The binder covered a surface of the D-alanyl carrier protein from Dellaglioa algida where short helices and their connecting loops present hydrophobic side chains, charged groups and exposed backbone. The binder was a nanobody (VHH), numbered sequentially rather than by an antibody scheme. Every structure and binding effect described here is a computational prediction, not a measurement.

Target sequence: MNTKDKVLEILENTTDSAEVRNNLDINIFDEGLLDSMGSIQLILELQNELGIDIPISEFERSEWATPNLIIAKVESMI

Starting nanobody, the first lead: QVKLEESGGGLVQAGGSLRLSCAASGSTSGNMFVGWFRQAPGKEREFVADIQTGDGSTYYADSVKGRFTIYRDNYKNTVYLQMNSLKPEDTAVYYCNALVLGTLQEYWGQGTQVTVSS

Predicted complex (target, then binder):
């Protein structure tokens, strides 16, 4: 499974929504798919499943707001 | 440690407005989610809105979108909740909450009562 597919799987599980696969530009916060604690869980799952270091103290929702942004961010850390 | 002090609650008629304030003190230099939960009698505490101190991004519960606005004054370490078009179902104790991202520590204020009469 490539990085994009892994990210989308994690997103689908943490948001409990298939819409993240159907619209890669959906804003998951504006659409109410992920709350603030859910954001922390998403980051921790990405770290664990992909073996990357995401500094949670520097997390900013605006940089992680869509599946496309998240994929690009994660790919930059691999 | 972060300490949170709420103010601005009160009694208001339906359709009216109130502004809540949450002043933060102590170790407030970190990136945080700061916002509001509310609890009506006999109900579970529910999320209302928050703002991230790092990027200023906001998040709202569906029940308050378009009526409530959260914003921050950087100089005063104070987060405001502007509540417009208030409804009786908005009646609750409103609690300020901060989640510090670096430590994942949560802090709560003592709450302020908002009562919306019909």
């Amino acid at each position: 499974m490539n990085t994009k597919d892994k990210v989308l799987e994690i997103l689908e599980n943490t948001t409990d929504s298939a819409e993240v696969r159907n619209n890669l530009d959906i804003n998951i916060f504006d659409e109410g798919l992920l709350d603030s604690m859910g954001s922390i869980q998403l980051i921790l799952e990405l770290q664990n499943e992909l073996g990357i270091d995401i500094p949670i103290s520097e997390f900013e929702r605006s940089e992680w707001a869509t599946p496309n942004l998240i994929i690009a961010k994660v790919e930059s850390m691999i | 440690q972060v300490k949170l002090e709420e103010s601005g609650g009160g009694l208001v008629q339906a359709g009216g407005s109130l502004r809540l304030s949450c002043a933060a003190s102590g170790s407030t230099s970190g990136n945080m989610f700061v916002g509001w939960f509310r609890q009506a009698p006999g109900k579970e505490r529910e999320f209302v809105a928050d703002i991230q101190t790092g990027d200023g991004s906001t998040y709202y519960a569906d029940s308050v979108k378009g009526r409530f606005t959260i914003y921050r004054d950087n100089y005063k370490n104070t987060v405001y909740l502007q509540m417009n078009s208030l409804k009786p179902e908005d009646t609750a104790v409103y609690y300020c909450n901060a989640l510090v991202l670096g430590t994942l520590q949560e802090y709560w204020g003592q709450g302020t009562q908002v009562t919306v009469s019909s």

Initially, binder N31 in CDR1 hydrogen-bonded to the backbone of target S57 and F59, while binder F33 lay against target S36, F59 and R61. CDR2 gathered around target R61, which formed a salt bridge with binder D50. In CDR3, L101 and L104 covered target I40.

## Variant 1: G56D and L101I

The model output for G56D with L101I was impaired binding. CDR2 position 56 made no lasting contact before or after. In CDR3, I101 kept target I40 and added I56, but binder Y59 lost its packing against target F29, G32 and L34. The pair was dropped.

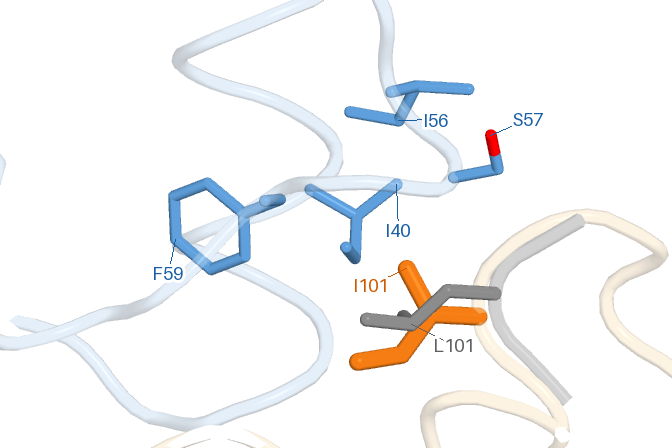
L101I near target I40, I56, S57 and F59, with the old side chain gray, the new one orange and target residues blue. The close-ups each come from a single predicted structure, whose polar contacts are dashed; some don't hold up in repeat predictions, and the text doesn't count them.

## Variant 2: S57F

S57F was predicted to be unfavorable for binding. The CDR2 phenylalanine kept the backbone hydrogen bond to target R61 but traded serine's side-chain bond for packing against F29, R61 and S62. Binder Y59 lost target G32 and L34, suggesting that the ring disturbed its neighbor.

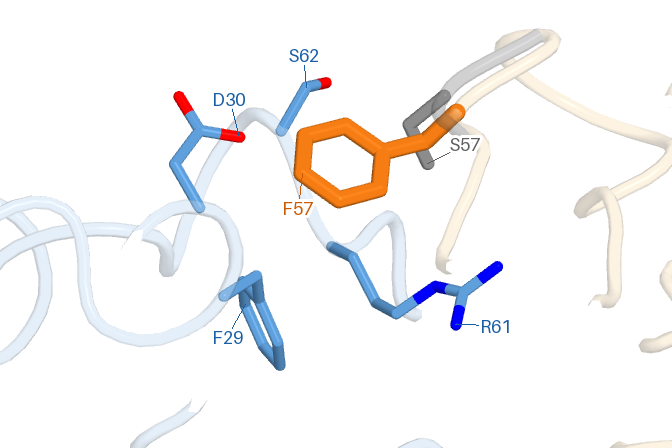
S57F with target F29, D30, R61 and S62.

## Variant 3: F33E and L99K

Next to the current lead, the F33E/L99K variant was predicted to bind far worse. No reliable complex emerged. Binder F33 had rested on target S36, F59 and R61, while L99 in CDR3 had grazed M37. Placing charges in these partly hydrophobic surroundings may have been costly.

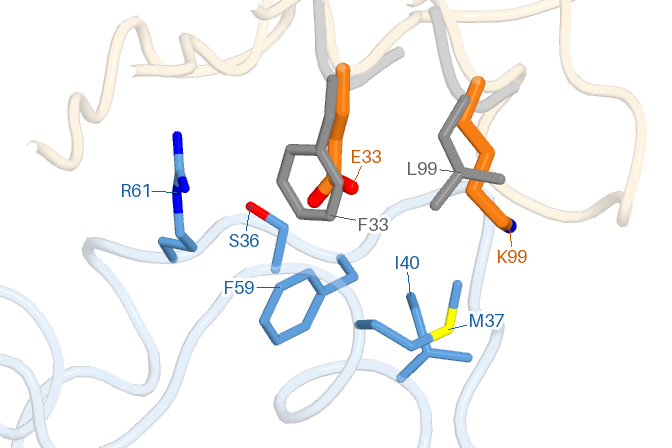
F33E and L99K laid onto the earlier pose, with target S36, M37, I40, F59 and R61.

## Variant 4: F33L

For F33L, the model indicated greatly impaired binding. It could not place the nanobody with confidence. Leucine is still hydrophobic, so the site probably needed phenylalanine's flat ring between target F59 and R61.

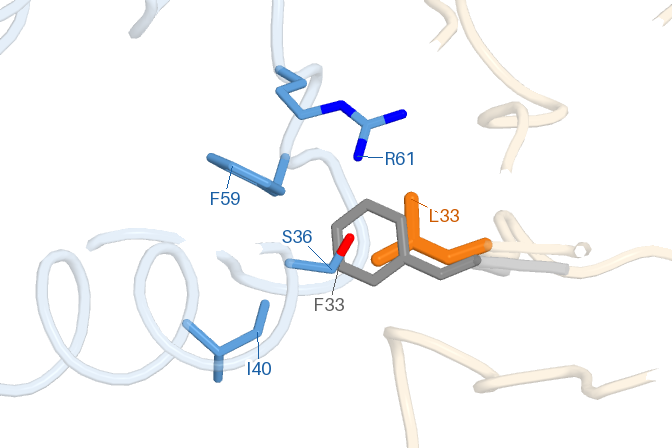
F33L with target S36, I40, F59 and R61.

## Variant 5: G56D

G56D alone was computed to be favorable for binding, and this variant became the current lead. Neither residue touched the target consistently, so contacts did not explain the gain. The result suggested that L101I had been the liability in variant 1.

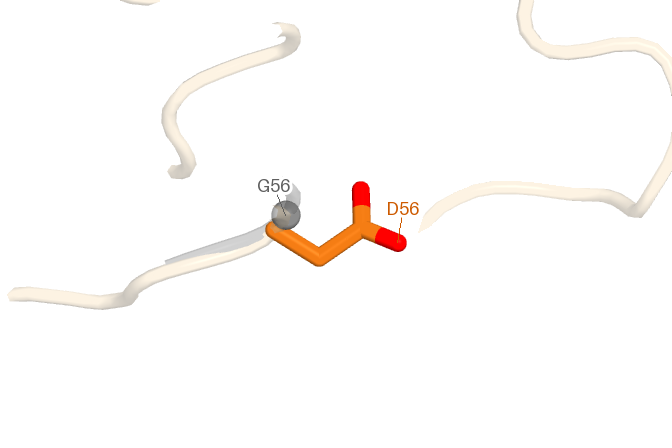
G56D, with no target residue close enough to draw.

## Variant 6: L104V

Compared with the current lead, the L104V variant was expected to bind worse. The CDR3 valine still met target I40, and binder L99 gained S36 and M37. No lost contact accounted for the decline, though a shorter side chain may have covered I40 less well.

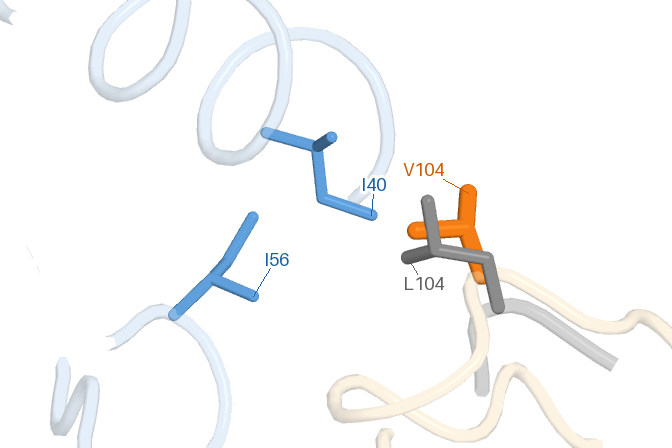
L104V with target I40 and I56.

## Variant 7: Q52L and T58E

The model returned improved binding for Q52L with T58E, and both CDR2 substitutions were carried forward. Q52 had touched target E60 and hydrogen-bonded to the backbone of F59 and R61; leucine instead packed against all of them. Position 58 only brushed target R61 either way. Binder Y59 gained packing with R61 and a bond to the L34 backbone, while binder D50 and D55 lost bonds to target S36 and S62, respectively. Closer packing may have outweighed those losses, but neither substitution was tested alone.

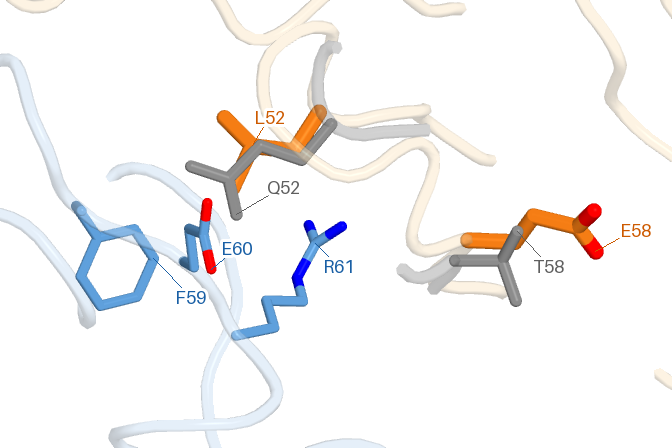
Q52L and T58E with target F59, E60 and R61.

## Variant 8: F33W and Y59L

F33W with Y59L was predicted to be strongly unfavorable. Binder W33 hydrogen-bonded to target S36 and reached S39 and I40, but lost R61. In CDR2, Y59 had spanned target F29, G32, L34, D35 and R61, bonding to the G32 and L34 backbone. Leucine kept only the packing with F29 and D35. Either loss could have mattered.

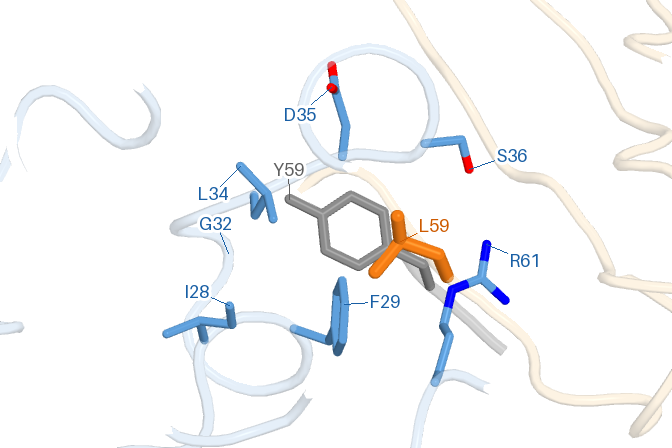
Y59L with target F29, G32, L34, D35 and R61.

## Variant 9: N31Q

Relative to the current lead, the N31Q variant bound far worse in the model. Glutamine preserved the hydrogen bonds to the backbone of target S57 and F59, so contacts offered no explanation. Its extra length and flexibility may have made those bonds costlier to form.

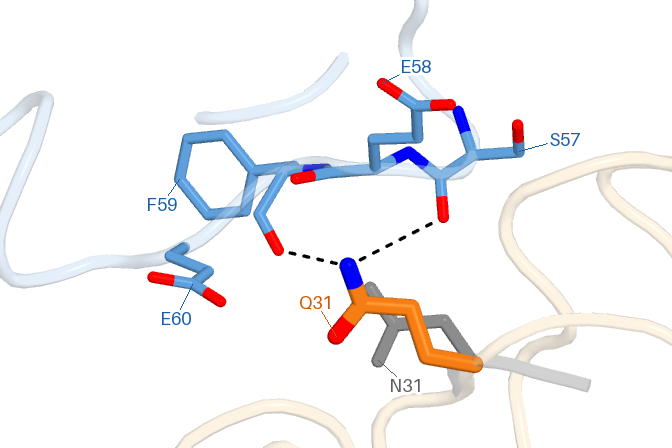
N31Q with target S57, E58, F59 and E60.

## Variant 10: L101G and L104Y

The prediction for L101G with L104Y was severely impaired binding. No dependable binding mode was found. Both CDR3 leucines had covered target I40, with L101 also reaching I56 and F59. Glycine removed a hydrophobic side chain and tyrosine added bulk, either of which could have spoiled that fit.

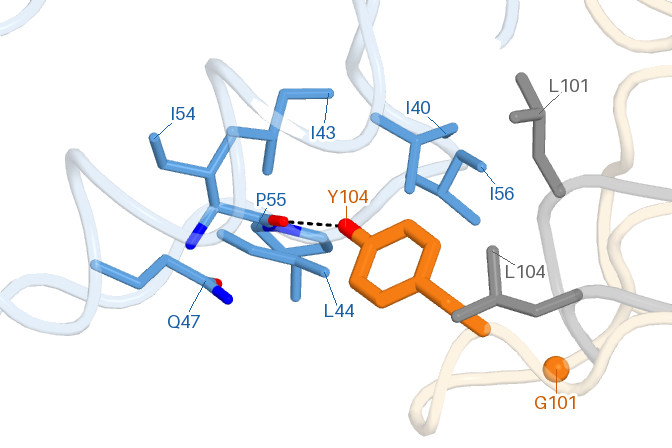
L101G and L104Y with target I40, I43, L44 and I56.

## Variant 11: N31I and I51T

N31I with I51T was computed to be highly unfavorable. Isoleucine could not replace asparagine's hydrogen bonds and merely skimmed target I56. CDR2 position 51 lost its marginal contact with target R61. The nanobody shifted, and binder F33 left target F59 and R61, consistent with N31 acting as an anchor.

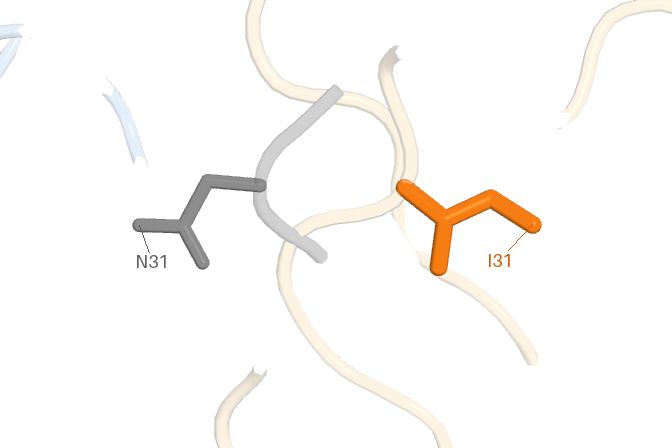
N31I with the old binder laid onto the new pose and no target residue close enough to draw.

## Variant 12: M32Y

Against the current lead, the M32Y variant was predicted to bind worse. Neither CDR1 side chain made a persistent target contact, leaving the decline unexplained.

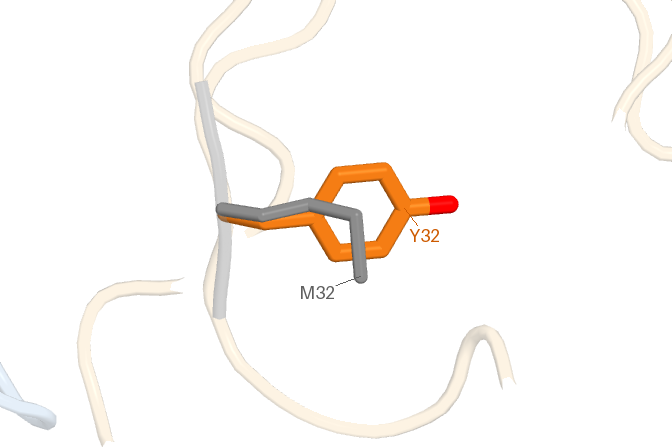
M32Y, with no target residue close enough to draw.

## Variant 13: G54S and S57I

Modelling of G54S with S57I showed improved binding, making this variant the current lead. In CDR2, G54 had scarcely met target E60, whereas serine hydrogen-bonded to the F59 backbone. I57 gave up serine's side-chain bond to target R61 but kept the backbone bond and packing. Binder D55 also gained packing with R61 and a bond to the S62 backbone. The loop probably sat more snugly, although the substitutions' separate contributions remained unknown.

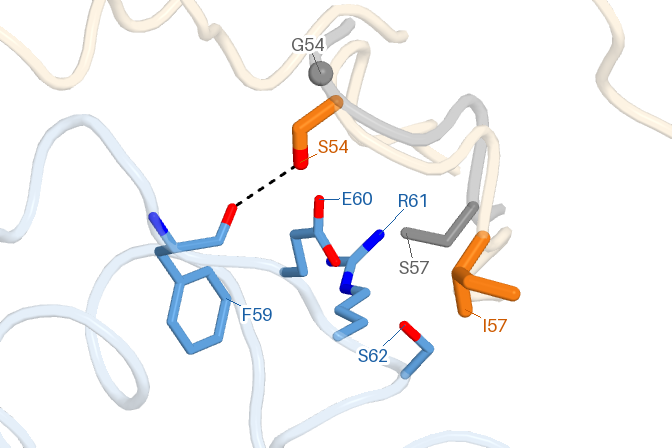
G54S and S57I with target F59, E60, R61 and S62.

## Variant 14: I57W

I57W was predicted to be very unfavorable for binding. Tryptophan retained the contacts with target R61 and added F29 and S62, but binder D55 no longer packed against R61. As with S57F, a large ring appeared to reach more of the target at a neighbor's expense.

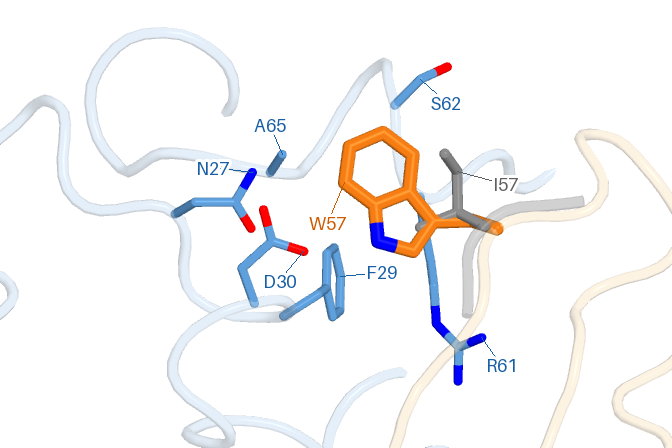
I57W with target F29, D30, R61 and S62.

## Variant 15: D50W and S54Y

Beside the current lead, the D50W/S54Y variant was expected to bind far worse. Its placement on the target was uncertain. Bulky rings replaced the CDR2 residues that supplied the salt bridge to target R61 and a hydrogen bond to the F59 backbone. Lost polar pairing and crowding were both plausible causes.

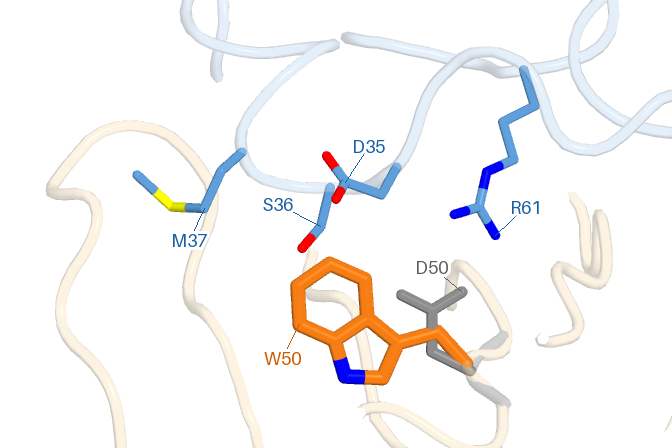
D50W laid onto the earlier pose, with target D35, S36, M37 and R61.

## Variant 16: F33L and L52E

The model output for F33L with L52E was greatly impaired binding. No credible complex formed. Both original residues had lain against target F59 and R61, and glutamate would have brought like charge near target E60. However, F33L alone had already been as disruptive, so the effect of L52E could not be judged.

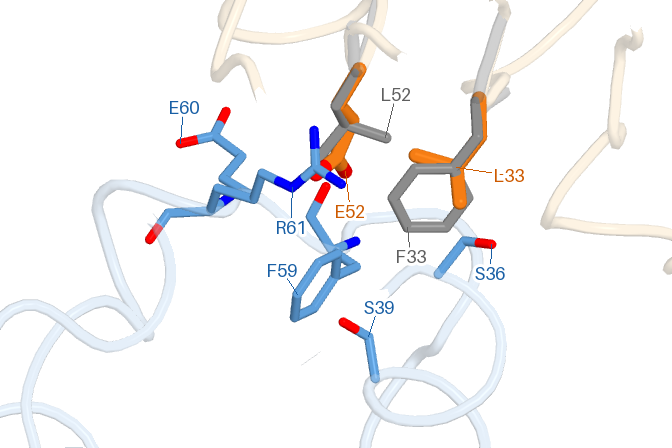
F33L and L52E laid onto the earlier pose, with target S36, F59, E60 and R61.

## Variant 17: Y59W and L101T

Y59W with L101T was computed to be strongly unfavorable. The model settled on no trustworthy arrangement. Tryptophan lacks the hydroxyl with which binder Y59 presumably bonded to the backbone of target G32, L34 and D35. Threonine offered less hydrophobic surface to target I40, I56 and F59. Either change could have been responsible.

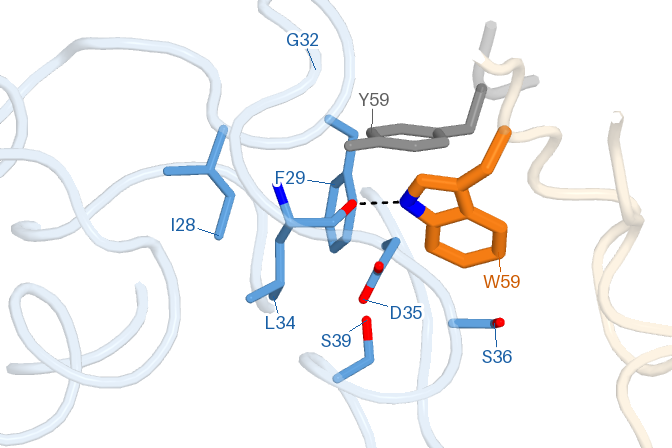
Y59W with target F29, G32, L34 and D35.

## Variant 18: L52D and Y59F

Next to the current lead, the L52D/Y59F variant was predicted to bind far worse. Binder D52 bonded to the target R61 backbone but lost packing with F59 and E60. The binder's new phenylalanine kept most of tyrosine's packing, yet none of its hydrogen bonds. Binder N31 and S54 also lost bonds to the target backbone, suggesting a wider loosening.

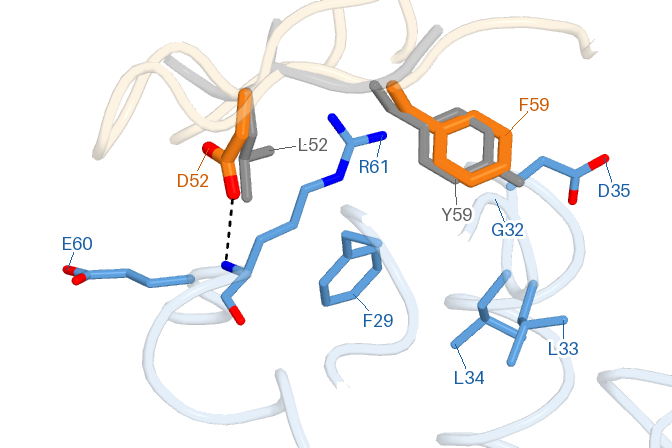
L52D and Y59F with target F29, G32, L34, D35, E60 and R61.

## The resulting design

Variant 13 was the best overall, carrying Q52L, G54S, G56D, S57I and T58E, all in CDR2. It was predicted to bind far better than the starting nanobody, with a confidently modelled interface.

Final sequence: QVKLEESGGGLVQAGGSLRLSCAASGSTSGNMFVGWFRQAPGKEREFVADILTSDDIEYYADSVKGRFTIYRDNYKNTVYLQMNSLKPEDTAVYYCNALVLGTLQEYWGQGTQVTVSS

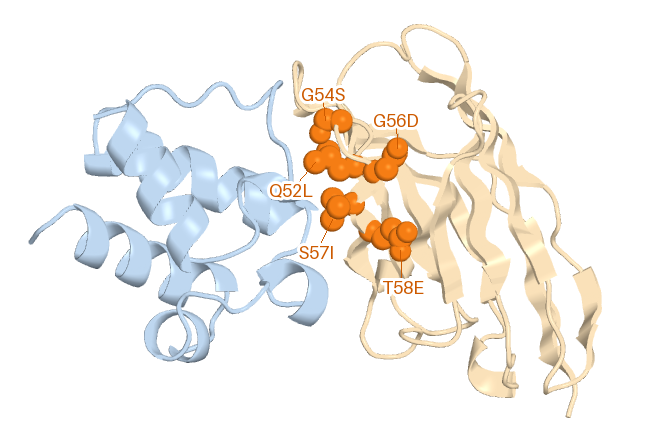
The final complex, with the target pale blue, the binder pale orange and side chains that differ from the start as orange spheres.

## What this target wants

The predictions favored close packing around target F59 and R61, with phenylalanine at binder position 33 and aliphatic side chains at 52 and 57. Binder D50 supplied the opposite charge to R61. Exposed target backbone suited short polar residues at binder 31 and 54 and tyrosine at 59, while target I40 suited leucines at binder 101 and 104. Aspartate at binder 56 was favored without any steady contact.

The predictions argued against aromatic bulk at binder 57, leucine at 33, glutamine at 31, tyrosine at 32 and valine at 104. Variants that replaced binder Y59, D50 or L101, or put an acid at 52, also fared poorly, though always alongside another substitution. Added contacts were no guarantee of better predicted binding, particularly when neighboring residues lost theirs.